# Side-chain swaps at a nanobody interface with HspQ

A protein surface that mixes nonpolar side chains with charged groups and exposed backbone poses a double problem: a partner must cover the greasy parts without stranding polar atoms away from water. Here that surface belonged to heat shock protein HspQ from Pectobacterium atrosepticum, and the binder was a 125-residue nanobody. All structures and changes in binding were predicted by computer rather than measured at the bench.

Target sequence: MIISKFGLGQQIRHKLLGFPGVIIDIDPEYSLETPTWEEISGNDTPRSEPWYHVVMEDNEGQPMHTYLAEAHLMKEELSEHDHPSLNELAEVIQRRAPQLRH

Starting binder sequence: QVQLVESGGGLVQAGGSLRLSCAASGSGVSSYLMGWYRQAPGKQRELVAAISSGGRTNYADSVKGRFTISRGNAKNTVYLQMNSLSVEDTAVYYCAAIRLARSSSSIYFIDYFYWGQGTQVTVSS

Folding the sequences together gives this model.
């Protein structure tokens, strides 16, 4: 059973980096084989809470796939003009849930 | 090893300005994410502003429009221009350099490797 604060297609901001991203997948706990959780545990987050696959923008505005712990994320309220590529991605992902699509 | 040296802190009257500087040395630091964080007495350290190696910036809501982060041409120095300072801006300001690492599966993750010693900013009313 997974209880996550954020959903697919939700826009979030990284509390430490301050940069926004869009959730593209959710793991109920740390699930990567490489790096192992022990290699990154200095990030001060528990293994057994949700971890998110998040698209952020790199220096050239291109998608960058990151893997981030729930504790480091917060809800983001992006303006409609600040991040058009992320807004578009969020809308595409949210359309895939037709009963709750907005 | 990366080393970070902050400068430019001090005492300033409310409404005034300060410019903080952070010089980073170490292999690869020009490609790191850099930023400014602050900690007031009895509070947790919080993000003030961050800048990527390519110049993309982010700001805490409390400083938007008043503070500007920039990065020198060689990308190993970051600056924080602080305008319209108020007593609530009083804190120790820390520079940070943050390495994103890429796994063998091409997924990026964040590492908290490098902090400066801090520089005090005090705003008097």

Numbering runs sequentially along each chain and follows no antibody scheme; residues are the binder's unless assigned to the target. Each design was made from, and compared with, the best one so far, called the incumbent.

## The CDR3 and CDR2 loops

Y108D, in CDR3, was best regarded as a probable downgrade to predicted binding. Neither the starting binder nor this design could be placed reliably on the target, so no contacts could explain the result. Chemically, the swap exchanged a broad aromatic ring for a short, charged group that is costly to bury.

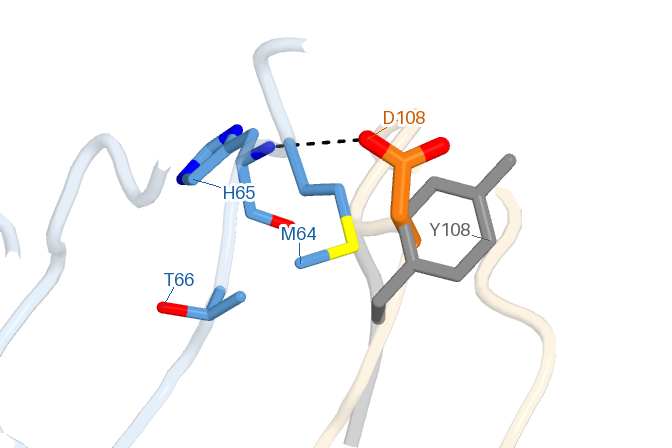
Y108D near target Met64, His65 and Thr66, with the old side chain in gray, the new one in orange and target residues in blue. In every panel, a dashed line is a polar contact in that particular model; a bond that most other predictions lack is treated as absent in the text.

Were the binder to take on Y108N instead, the expected result would be a loss of binding. Its position on the target again remained uncertain. Because asparagine is uncharged, the two designs together suggested that losing the tyrosine mattered more than introducing a charge.

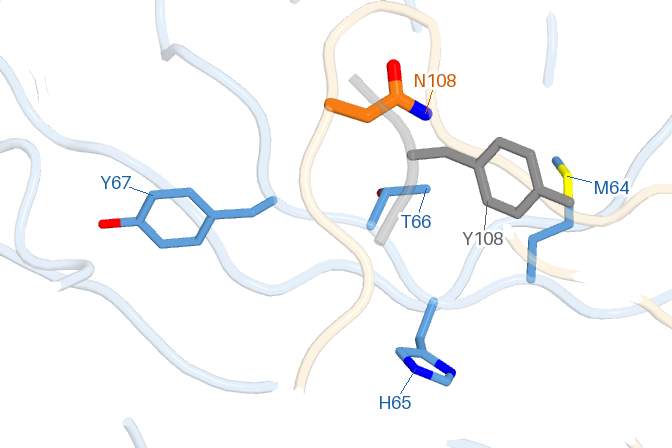
Y108N with target Met64, His65, Thr66 and Tyr67.

With G54T+S104H introduced, the computed affinity for the target held roughly steady. These swaps put a branched side chain into CDR2 and an imidazole ring into CDR3, but no dependable binding geometry emerged from which to interpret them. The starting binder remained the incumbent.

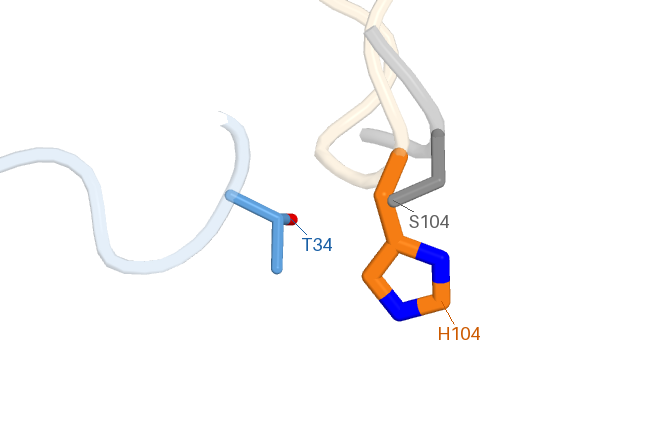
The S104H swap beside target Thr34.

Set against the incumbent, the S52T+F109Y design was predicted to bind far more tightly. A well-defined complex now appeared. In CDR2, Thr52 rested against target Phe19 and hydrogen-bonded to target Asn59, a double role suited to a side chain with both a methyl and a hydroxyl. In CDR3, Tyr109 lay against nonpolar target Pro35 and Ile40. Neither swap was tested alone, so the credit could not be divided, and both were carried forward.

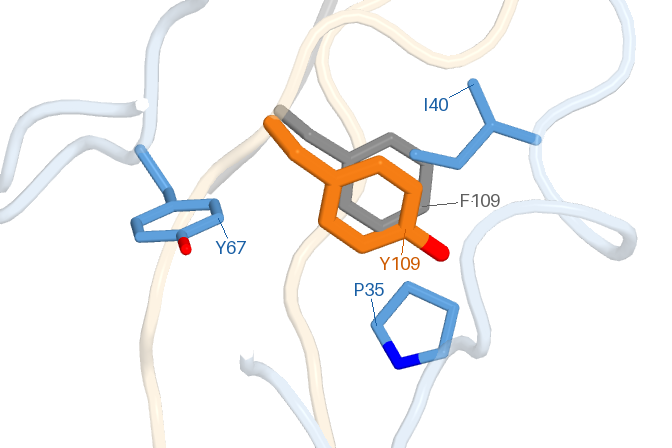
The F109Y swap with target Pro35, Ile40 and Tyr67.

## CDR2 and CDR1 around target Phe19 and Asn59

T57M, in CDR2, was unfavorable for modelled binding. Thr57 had only grazed target Phe19, and the longer methionine found no consistent partner. The binder shifted, gaining a hydrogen bond from Arg56 to target Asn59 and bringing Ser105 and Tyr114 against target Thr34 and Gly42, respectively. Threonine may have served mainly to support the shape of the loop, and it was retained.

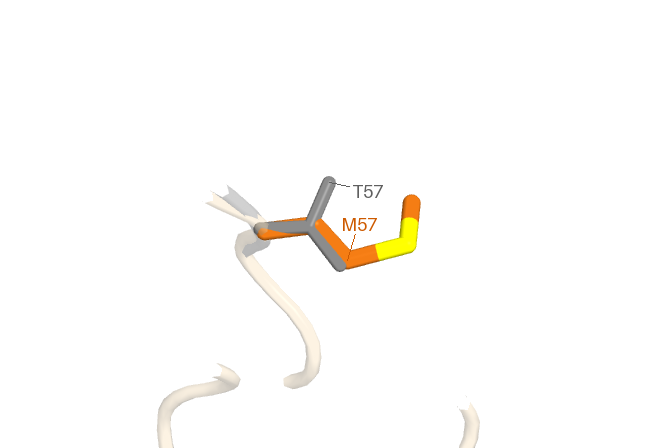
T57M, with the old binder overlaid on the new pose and no target residue close enough to draw.

G54S amounted to a large downgrade to predicted binding. Gly54 had made only glancing contact with target Asn59, yet with serine the complex lost its defined arrangement. So slight a contact did not explain so large a loss.

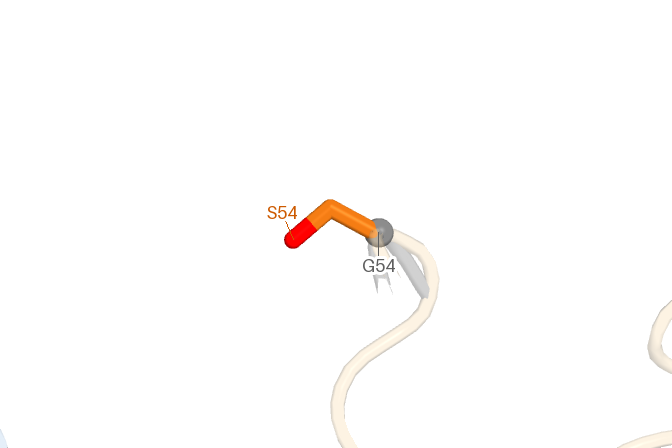
G54S, with the old binder superimposed on the new pose and no target residue within drawing range.

Were the incumbent to acquire L33F in CDR1, the predicted result would be a severe loss of binding. Both leucine and phenylalanine contacted target Leu17 and Phe19, but with the ring present the binder moved. Arg56 came close to the like charge of target Arg13, although it also gained a hydrogen bond to target Asn59, and Tyr112 reached target Leu16. The larger, stiffer side chain plausibly fitted this nonpolar patch only by displacing the binder.

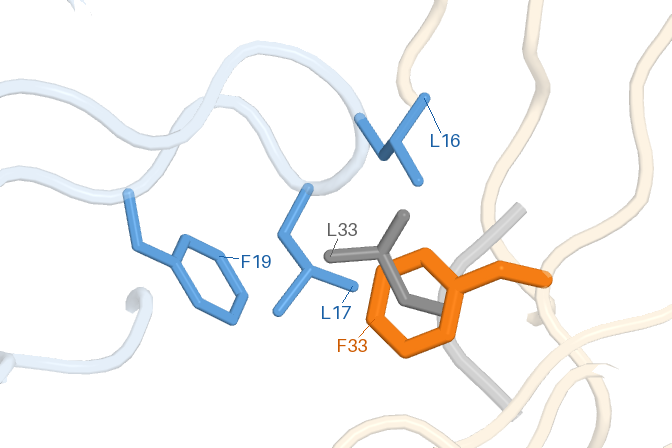
L33F with target Leu16, Leu17 and Phe19.

## CDR3 along the target's strand and loops

With R102A+Y108N in place, computed affinity fell sharply, and the binder could no longer be positioned with confidence. Arg102 had had no persistent target contact. Tyr108, by contrast, had covered target Met64 and Thr66 while its backbone hydrogen-bonded to those of target His65 and Tyr67, as neighboring strands do in a sheet. Loss of this strand-friendly aromatic residue was the likelier cause, given the earlier result for Y108N alone, though a contribution from R102A could not be excluded.

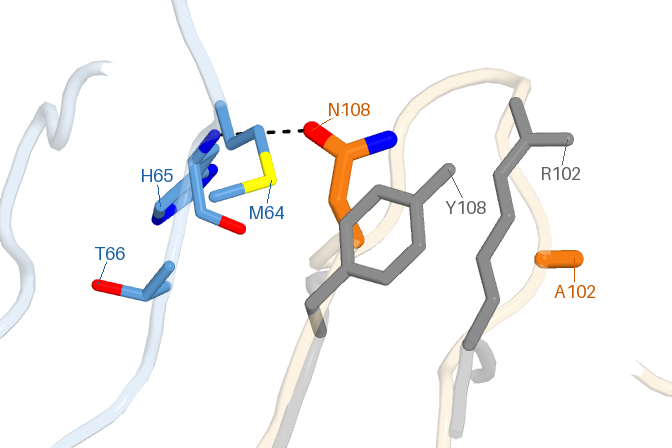
R102A+Y108N with target Met64, His65 and Thr66.

Compared with the incumbent, the S106G design bound more tightly in the prediction. Serine and glycine each merely brushed target His65, and Leu100 lost its contact with target Leu17, so the contacts did not account for the gain. Glycine may have let the loop turn more easily ahead of the strand-pairing segment. This design became the incumbent.

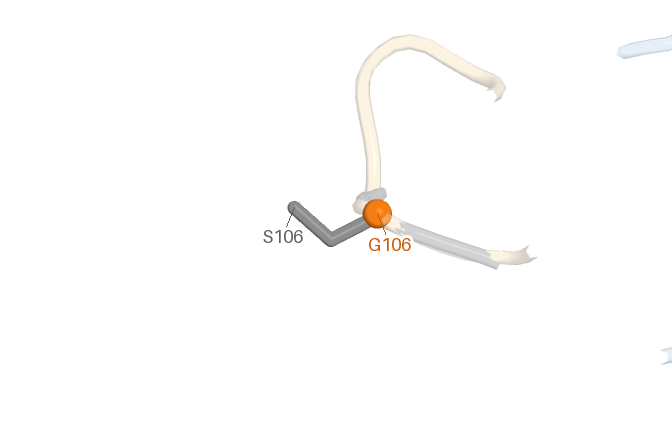
S106G, with no target residue near enough to be shown.

Y112E was essentially neutral for predicted binding. The tyrosine had lacked a stable partner, whereas glutamate touched target Ser41. Leu100 also gained contact with target Met64, and Phe113 with target Gly42. In exchange, hydrogen bonds from Thr52 to target Asn59 and from Asn58 to the backbone of target Gly18 disappeared, as did the packing of Ile110 against target His14. Gains and losses apparently cancelled, and the swap was not kept.

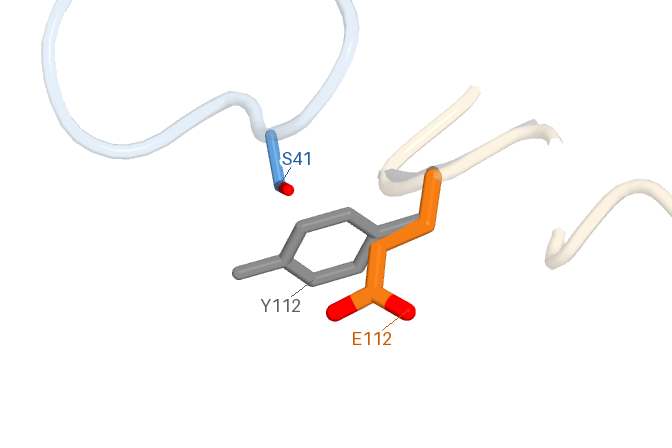
Y112E beside target Ser41.

I110Y could be read as a downgrade to modelled binding. Isoleucine had leaned on target His14; tyrosine instead met target Leu17 and Leu68 and made a backbone hydrogen bond to target Asn43. Elsewhere, Leu47 reached target Leu16, and target Glu80 gained both a salt bridge with Lys64 and a like-charged neighbor in Asp61. Meanwhile, Ile98 parted from target Leu16, and Ile107 from target Tyr67. Accommodating the ring may have cost more valuable packing than it supplied.

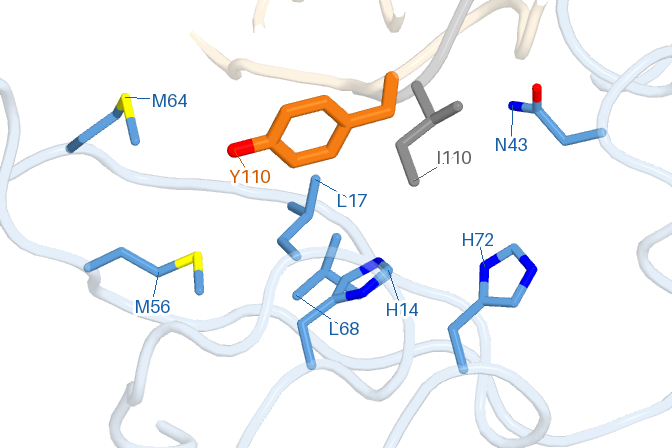
I110Y among target residues including His14, Leu17, Asn43 and Leu68.

Were the binder to adopt F113V, the computed result would be an improvement in binding. Phe113 had made no lasting contact with the target, whereas Val113 hydrogen-bonded through its backbone to target Asn43. Since valine's side chain cannot form such a bond, the benefit was presumably indirect, with the smaller, branched residue helping the main chain settle into place. The swap joined the incumbent.

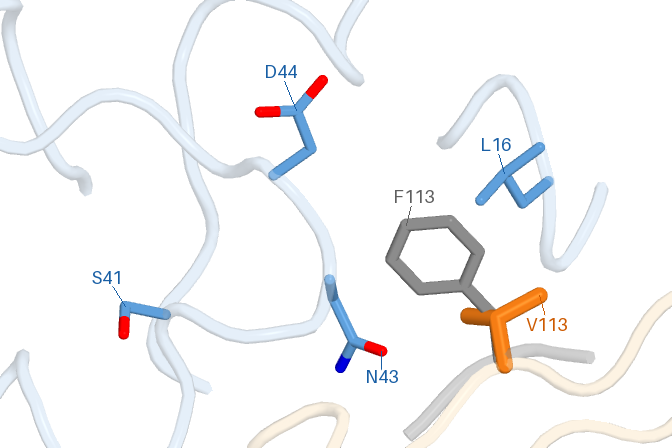
F113V with target Leu16, Ser41, Asn43 and Asp44.

Once Y109I+D111A was introduced, predicted affinity slipped slightly. Ile109 kept the tyrosine's contacts with target Pro35 and Ile40 and added target Tyr30 and Trp51. Ala111 preserved the aspartate's backbone hydrogen bond to target Asn43. Arg56 also gained packing against target Glu57 and Asn59 and a salt bridge with the former. These added contacts left the small decline unexplained, and it could not be assigned to either swap. Neither was retained.

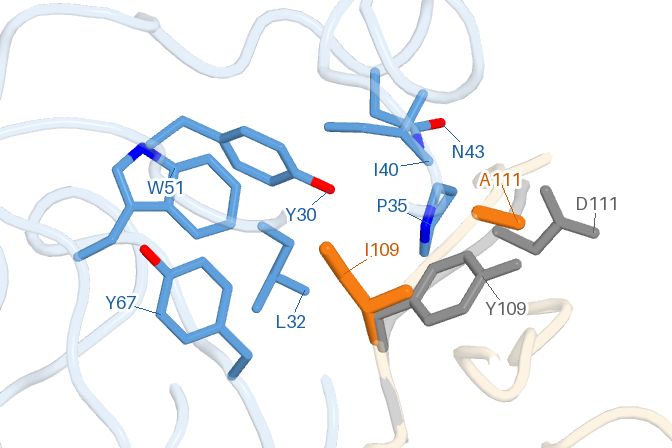
Y109I+D111A with target residues including Tyr30, Pro35, Ile40, Asn43 and Trp51.

## The CDR2 turn and the base of CDR3

Side by side, the G54Y design and the incumbent were predicted to bind about equally. Tyrosine lay against target Asn59, which glycine had scarcely reached. Arg56 packed there too, while Asp61 approached the like charge of target Glu80. Tolerance of so large a ring argued against simple crowding as the reason for the earlier serine result. Gly54 stayed.

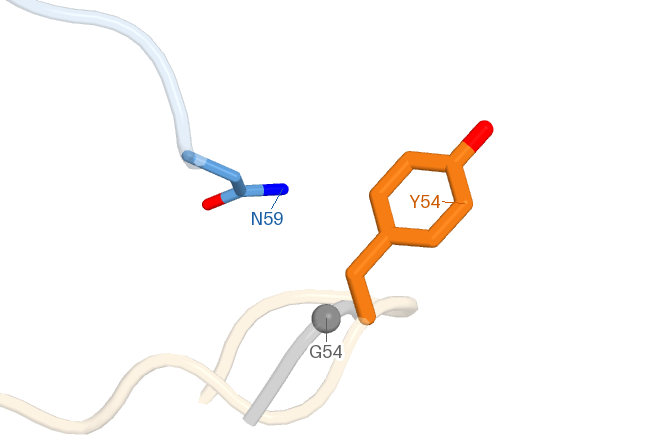
G54Y beside target Asn59.

I98Y, at the base of CDR3, was strongly unfavorable for computed binding. Isoleucine had spanned target Leu16 and Leu17, but tyrosine held only the first, and the binder changed position. Leu47 gained contacts with target Lys15 and Leu16, and Ala50 with target Leu16. However, Tyr37 lost its hydrogen bond to the backbone of target Leu16, and Thr52 let go of target Phe19 and Asn59. The ring was probably too bulky for a closely fitted site.

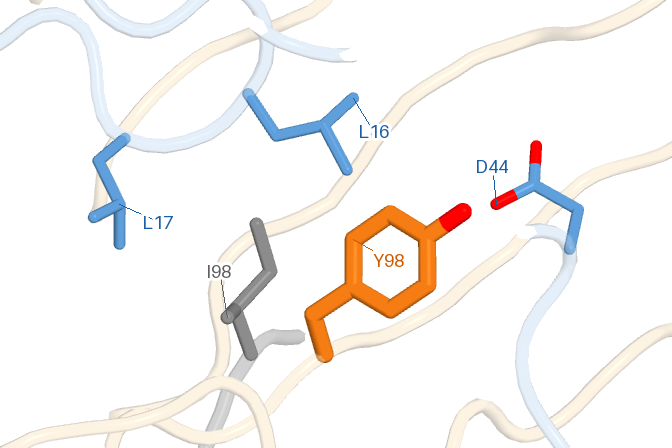
I98Y with target Leu16, Leu17 and Asp44.

## The assembled interface

The best design overall carried S52T+S106G+F109Y+F113V. It had a confidently modelled interface and was predicted to bind far better than the start.

Final binder sequence: QVQLVESGGGLVQAGGSLRLSCAASGSGVSSYLMGWYRQAPGKQRELVAAITSGGRTNYADSVKGRFTISRGNAKNTVYLQMNSLSVEDTAVYYCAAIRLARSSSGIYYIDYVYWGQGTQVTVSS

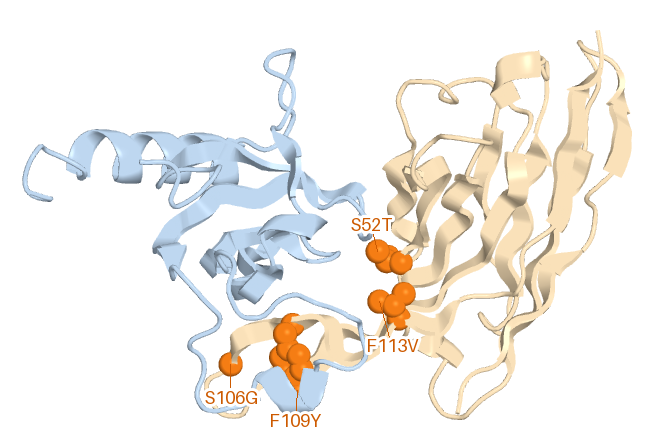
The whole final complex, with the target in pale blue, the binder in pale orange and side chains that differ from the start as orange spheres.

The predictions favored moderately sized aliphatic side chains at binder positions 33, 98 and 110, all of which met target Leu17 in the final complex, while framework Tyr37 and Trp115 covered target Leu16. Alongside, Thr52, Arg56 and Asn58 combined packing against target Phe19 with hydrogen bonds to nearby target residues.

Along CDR3, they favored Tyr108 paired with the target strand, flanked by Ile107 against target Leu32 and Tyr67 and by Tyr109 against target Pro35 and Ile40. Glycine was preferred at 106 and valine at 113, with the backbones of residues 111 and 113 bonding to target Asn43. They disfavored aromatic rings at 33, 98 and 110, short polar residues at 108, methionine at 57 and serine at 54, and they did not reward new contacts that came with a shift of the whole binder.